Designing a minibinder against an archaeal acetolactate synthase small subunit

The target is the small subunit of an archaeal acetolactate synthase.

Target sequence: MSSNGMHVIVTLVEDKPGVLFKVTSLIRRRNFNIATITVGSTEQEGISRMTFTIYGQEEELRQVVYQLDKLVEVISIVSMKPENMVIRELALIKMVMPNNGLQTEVIEKINRYRGHVVDMTPRTITVELVDTPEKIDSFIREIGKINIVEIARTGITAVVKGAEPTIKEVGVNG

Starting binder sequence: GDSLEERIEKAQKKARAFFDKNGLSEQYQAVALDAIEMAIEDSDDDDDIDVDDGFFSVANVTIYPSPNHVTVRFNNAPAS

Backbone model:
Amino acid sequence: MSSNGMHVIVTLVEDKPGVLFKVTSLIRRRNFNIATITVGSTEQEGISRMTFTIYGQEEELRQVVYQLDKLVEVISIVSMKPENMVIRELALIKMVMPNNGLQTEVIEKINRYRGHVVDMTPRTITVELVDTPEKIDSFIREIGKINIVEIARTGITAVVKGAEPTIKEVGVNG
Amino acid sequence: GDSLEERIEKAQKKARAFFDKNGLSEQYQAVALDAIEMAIEDSDDDDDIDVDDGFFSVANVTIYPSPNHVTVRFNNAPAS
Repeated sequence: MSSNGMHVIVTLVEDKPGVLFKVTSLIRRRNFNIATITVGSTEQEGISRMTFTIYGQEEELRQVVYQLDKLVEVISIVSMKPENMVIRELALIKMVMPNNGLQTEVIEKINRYRGHVVDMTPRTITVELVDTPEKIDSFIREIGKINIVEIARTGITAVVKGAEPTIKEVGVNG
Repeated sequence: GDSLEERIEKAQKKARAFFDKNGLSEQYQAVALDAIEMAIEDSDDDDDIDVDDGFFSVANVTIYPSPNHVTVRFNNAPAS
């Protein structure tokens, strides 16, 4: 039986013209529901780390990973379930400051989620939350959409749990 | 109206200006521009563009650039 759950793909790619397009286009052609794509530099010059959050069939995912792994510009690639990774996302959430005696409840909710207040006006409070997407979603749900002015989310970054790196980089022994 | 190619070029031109302003490298711009193309290809709606401090959105995609990092988020509906 196939799983349509969330999958995280982490890949190291060469920073050559067209490589990032090639990787993204291959995933797109398989009609996965891509939620986020995060790309950033690494400590190794000329190498970028891409993190994809996708939903889809596990069998199709394995084929995509296999095809990506064959690209000469793809240095390393892994696909993992979220439970095997340390996953974080940053969200900035601007919400209405209640004026009906419920201000303490809002502050208590922010503290329970270990959020940091980064701006406050008489009418609004803005919170930085760094946690899993599920915890951020839970906070948003608990506050209620009617009380939220705006949300900005970065998408996830992830590393595998345990002592080993998520993927081995070229020329690195670990 | 505009062809699909013209719609994509119009959105990507505006996106490049925004990415340059935010210092996003060409290779990371390439990822974001491809995501914009994908979003417009799948869209039945007008390609309304929303540019703010820190993000660019069109159709169902929002892009959050920074000098060494880019995040692309796809939504089921166009970002406001």

All structures here, and all gains, losses and ties in binding, are computed rather than measured.

The first variant makes Y28P in the binder's second helix. Tyr28 lies against the target's Val39, Gly40 and Ser41, hydrogen bonding to the backbone of the latter two and to Ser48. The predicted effect on binding is unfavorable, and the starting design remains the reference, the best design so far. The model cannot place the variant reliably, probably because proline removes those bonds and distorts the helix.

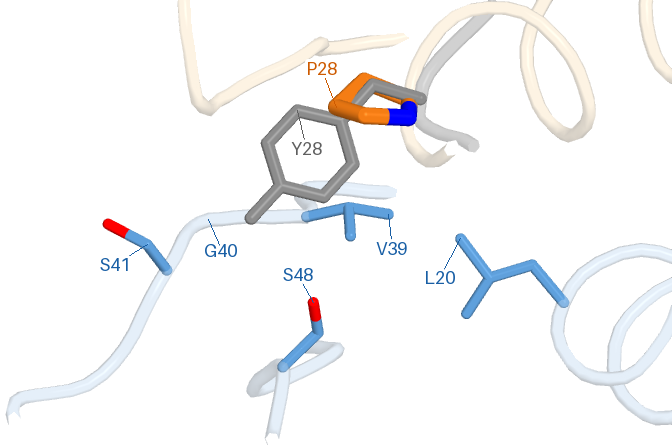
Y28P overlaid on the reference pose near target Val39, Ser41 and Ser48, with the old side chain gray, the new one orange and target residues blue. The close-ups each come from a single predicted structure, whose polar contacts are dashed; the discussion ignores those that don't recur across predictions.

N68S, V70Y and T71N alter the binder's fourth strand and the loop before it. Asn68 and Val70 form backbone hydrogen bonds with target Ser41 and Val39, while Thr71 bonds to target Thr38 and Thr154. The combination is predicted to harm binding and is dropped. No dependable pose emerges. Tyrosine may crowd the paired strands, though the substitutions cannot be judged separately.

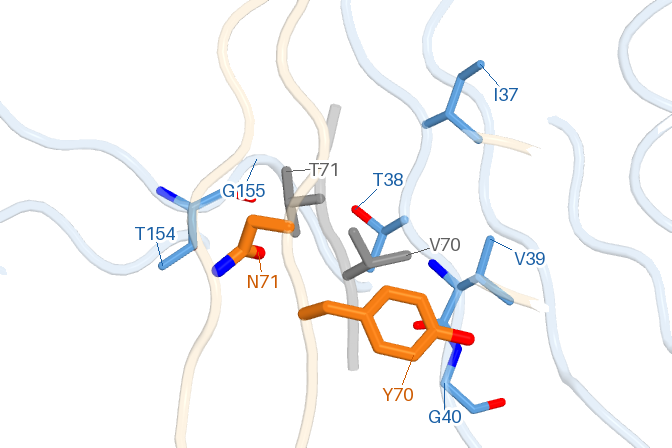
T71N and V70Y overlaid on the reference pose near target Thr38, Val39 and Thr154.

E41N, N68V and V70A change the same two backbone-bonded binder residues, plus helical Glu41, which has no stable target contact here. Versus the reference, this variant is expected to bind worse and is set aside. Its placement is again uncertain. Alanine favors strands less than valine and offers target Val39 less surface, which may contribute.

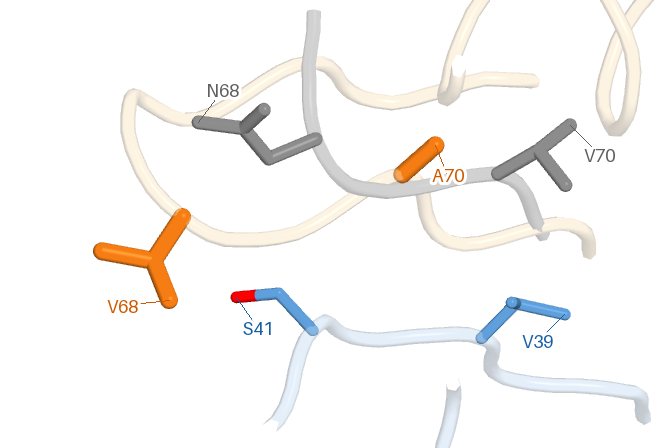
V70A and N68V with target Val39 and Ser41.

A79K replaces an alanine in the binder's tail that has no lasting target contact. Predicted affinity is essentially conserved, so the reference stays. Lys79 only grazes target Asn33, apparently too little to matter.

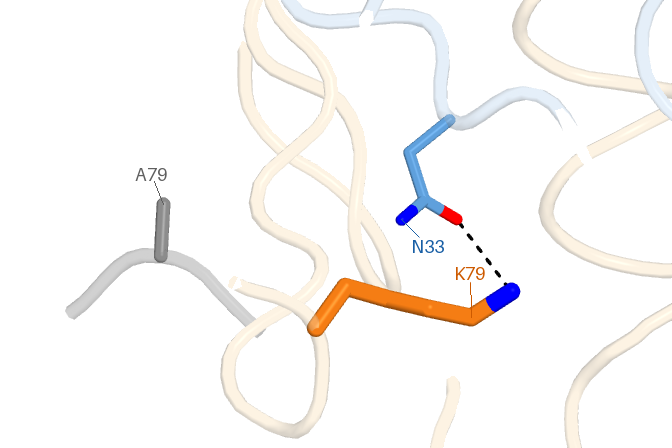
A79K near target Asn33, with the old binder overlaid on the new pose.

G54S, T71S and V72I come next. Gly54 is in a binder loop without steady target contact, Thr71 touches target Thr38, Thr154 and Gly155, and Val72 pairs its backbone with target Ile37. Carrying all three, the binder is predicted to bind better and becomes the reference. Ile72 keeps the pairing and adds side-chain contact with Ile37. Ser71 gives up the Thr38 bond but bonds to the backbone of Thr154 and Gly155, and Ser54 brushes target residues 150 to 152. The added nonpolar contact is a plausible but untested cause.

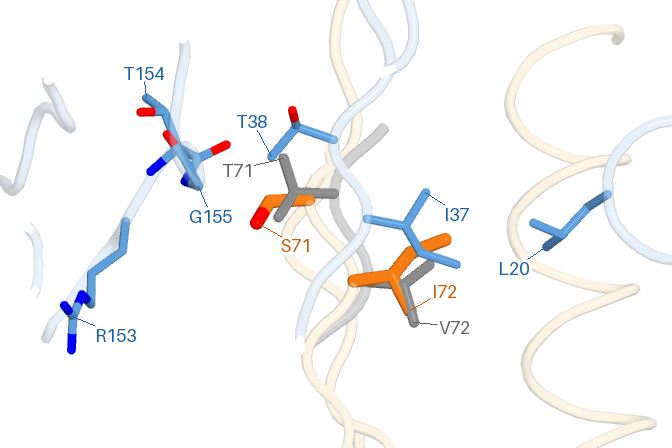
T71S and V72I with target Ile37, Thr38, Thr154 and Gly155.

In D2L, V51E and Y64F, binder Asp2 and Val51 have no steady target contact, while Tyr64, on the third strand, skims target Ile151, Ala152 and Arg153. The computed call is favorable, and all three are carried forward. Leu2 and Glu51 still make no contact, but Phe64 settles against target Ala152, Arg153 and Thr154. Binder Phe55 now meets Ala152 and binder Arg73 bonds to the Thr154 backbone, although binder Asp50 approaches the like-charged target Glu150. Losing the hydroxyl may let the ring sit closer, but no variant isolates this.

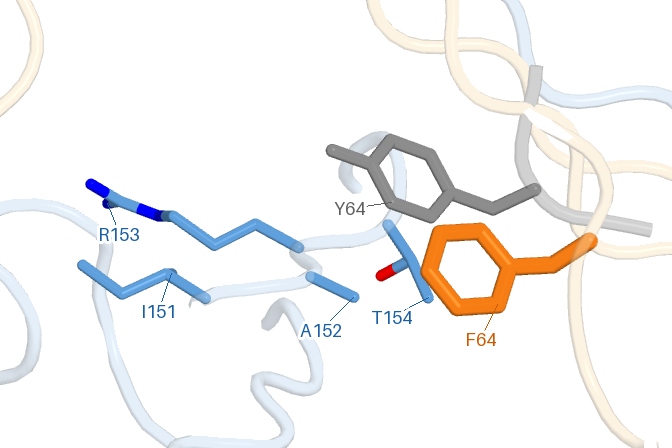
Y64F with target Ile151, Ala152, Arg153 and Thr154.

H69S shortens a fourth-strand binder residue that rests on target Thr38 and Gly40. For predicted binding it is inconsequential, and it is not kept. Ser69 makes only glancing contact with target Val39 and Gly40, suggesting that the histidine ring contributes little.

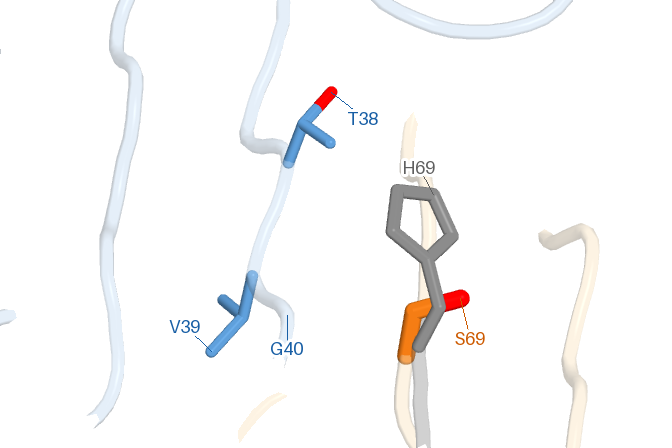
H69S with target Thr38, Val39 and Gly40.

F55Y, F64V and R73V change three neighboring binder strands. Both phenylalanines contact target Ala152, and Phe64 also covers Arg153 and Thr154. Arg73 lies along target Thr36, Arg153 and Thr154 and forms a salt bridge with Glu89. Versus the reference, the variant is predicted to bind far worse and is discarded. Tyr55 gains a hydrogen bond to target Glu150, but Val64 hardly reaches Arg153 and Val73 keeps only Thr36. The lost packing and salt bridge probably outweigh the new bond.

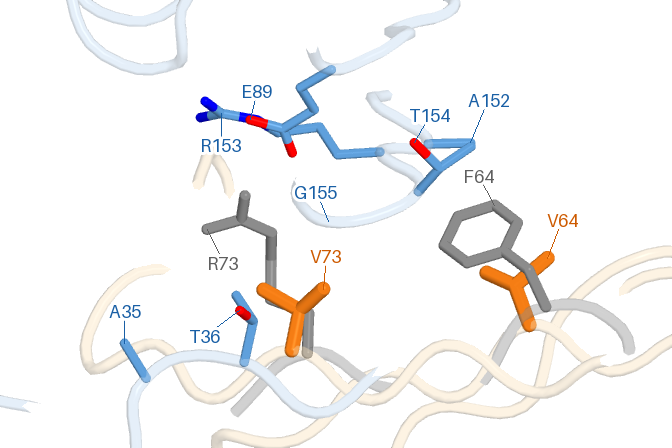
R73V and F64V with target Thr36, Glu89, Ala152, Arg153 and Thr154.

D34L replaces an aspartate on the binder's second helix that lies against target Phe21. Predicted affinity improves, and this becomes the reference. Leu34 spreads across the target helix, touching Phe21, Thr24, Ser25 and Arg28. Binder Ala30, Ala77 and Pro78 also gain contact with target Phe21, Ala35 and Asn33, respectively. Leucine likely suits this site because it covers an aromatic surface without the cost of stripping water from a charge.

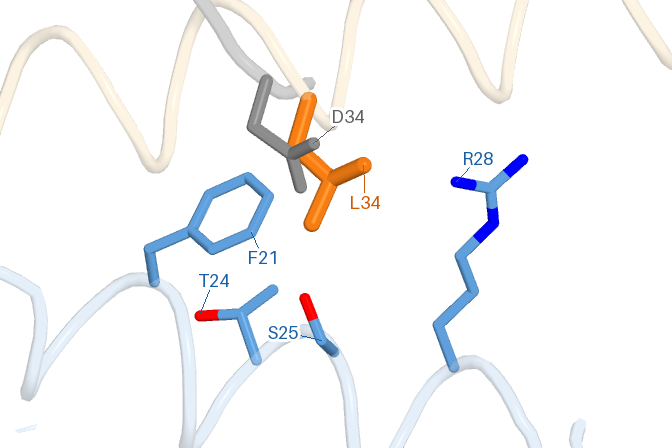
D34L with target Phe21, Thr24, Ser25 and Arg28.

M38F, F55N and F74M follow. Binder Met38 contacts target Arg28, and Phe55 contacts Ala152. Phe74, on the fourth strand, nestles against target Ile34, Ala35 and Ile37. Carrying these substitutions, the binder is expected to bind far worse, so the reference stands. Phe38 still meets Arg28, whose salt bridge shifts from binder Glu37 to Asp42. Asn55 loses the target, and Met74 keeps its backbone bond to Ala35 but packs only against Ile34. Removing two engaged aromatic rings is a likely cause.

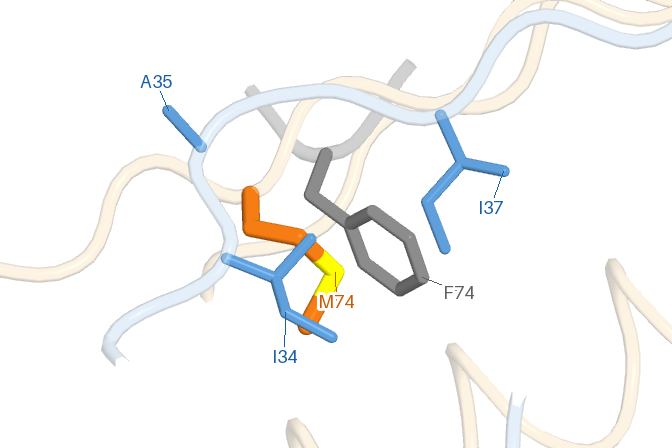
F74M with target Ile34, Ala35 and Ile37.

A30I and N68T alter a binder helix residue touching target Phe21 and the loop residue bonded to target Ser41. The predicted effect is unfavorable, and neither is kept. Both new residues preserve those contacts, but binder Leu34 loses target Arg28 and binder Arg73 no longer rests against Thr154. The β-branched side chains may shift the fit, though the contacts give no clear explanation.

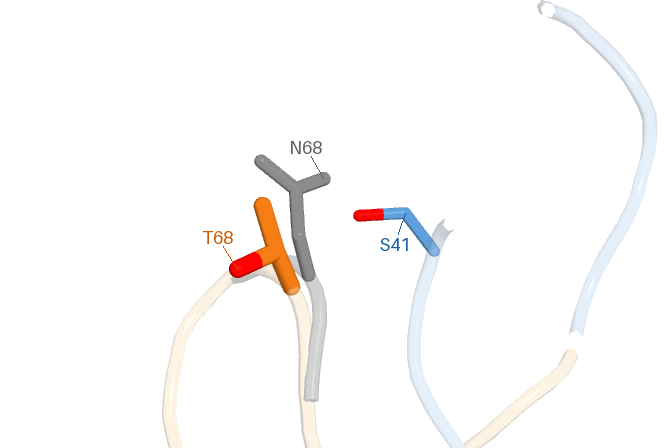
N68T with target Ser41.

E37L, E41Y and F74Y replace two binder helix glutamates, both salt-bridged to target Arg28 in the current reference, and the ring lying against target Ile34, Ala35 and Ile37. The set is predicted to be very harmful to binding and is dropped. The model finds no trustworthy pose. Losing both charge partners of Arg28 could be responsible, as could pushing a hydroxyl into a nonpolar site.

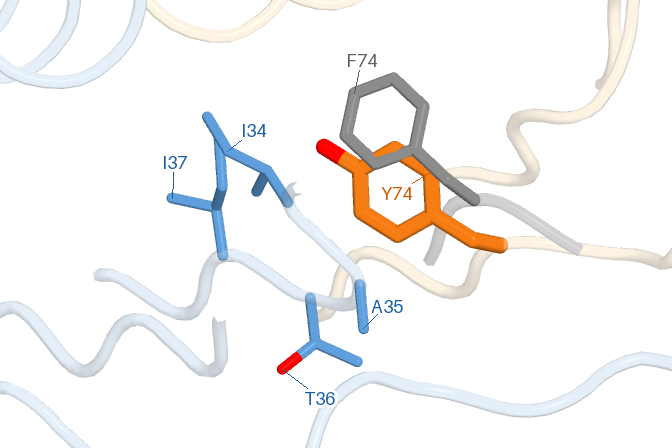
F74Y overlaid on the reference pose near target Ile34, Ala35 and Ile37.

E41F and F64Y change one binder partner of target Arg28 and the ring covering target Ala152, Arg153 and Thr154. Versus the reference, this variant is modelled to bind worse and is not adopted. Phe41 merely brushes Arg28, Tyr64 loses Thr154, and binder Phe55 leaves Ala152. This fits a preference for phenylalanine at 64, but the lost salt bridge could equally explain it.

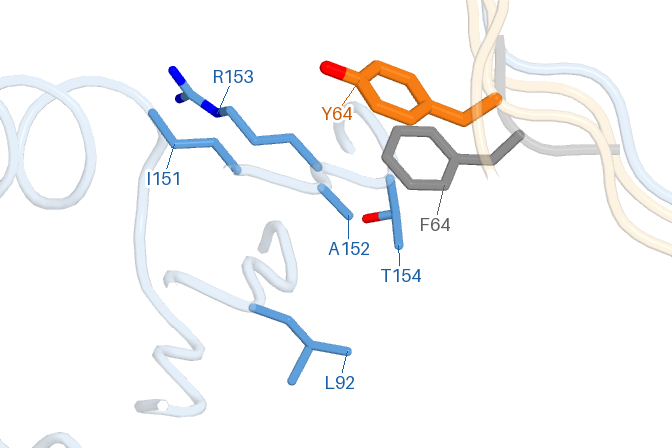
F64Y with target Ala152, Arg153 and Thr154.

V31I enlarges a binder helix residue that touches target Leu20. Predicted affinity is compromised, so valine stays. Ile31 reaches target Thr24 as well, but binder Ala30 loses target Phe21 and Leu34 loses Arg28. The extra carbon may wedge the helices apart, gaining one contact at its neighbors' expense.

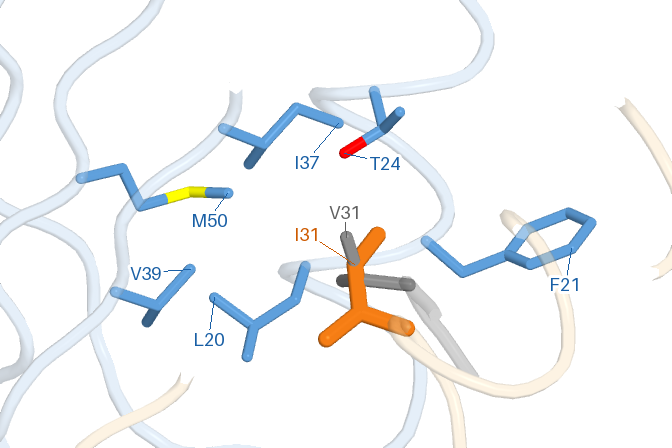
V31I with target Leu20, Phe21 and Thr24.

H69S returns alongside P78E. Binder His69 now rests on target Thr38, Val39 and Gly40, and Pro78, in the tail, touches target Asn33. Carrying both, the binder is predicted to bind better and becomes the reference. Ser69 again makes only light contact, while Glu78 hydrogen bonds to Asn33 through its backbone. Unlike proline, glutamate has a backbone NH to donate. Since H69S alone was neutral, P78E is the likelier contributor, although that test used an earlier reference.

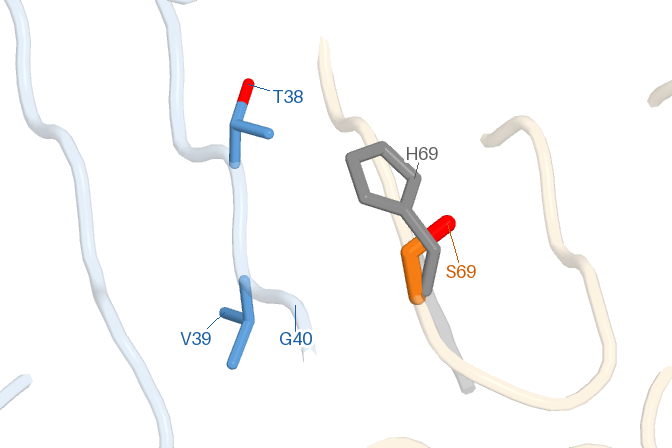
H69S with target Thr38, Val39 and Gly40.

This variant is the best overall and is predicted to bind far better than the start, with a confidently modelled interface. It carries D2L, D34L, V51E, G54S, Y64F, H69S, T71S, V72I and P78E.

Final binder sequence: GLSLEERIEKAQKKARAFFDKNGLSEQYQAVALLAIEMAIEDSDDDDDIDEDDSFFSVANVTIFPSPNSVSIRFNNAEAS

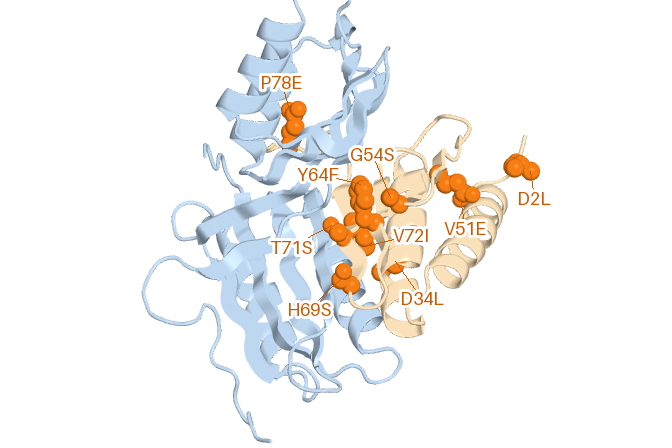
The final complex, with the target pale blue, the binder pale orange and side chains that differ from the start as orange spheres.

The predictions favor a binder that pairs its backbone with the target strand from Ala35 to Ser41, through binder positions 68, 70, 72 and 74. The favored side chains there are Asn68, followed by nonpolar Val70, Ile72 and Phe74, while position 69 tolerates serine. On the binder helix, they favor Tyr28 for hydrogen bonding near target Ser41 and Ser48, compact Ala30 and Val31, nonpolar Leu34 against target Phe21, and glutamate within reach of target Arg28. Around target Ala152 to Thr154, they favor the binder's Phe55 and Phe64 rings, with Arg73 reaching target Glu89.

The predictions argue against proline at binder position 28, extra bulk at 31 and aspartate at 34. Less certainly, because these changes came in groups, they also disfavor resizing Val70, replacing the interface phenylalanines and removing the salt bridges.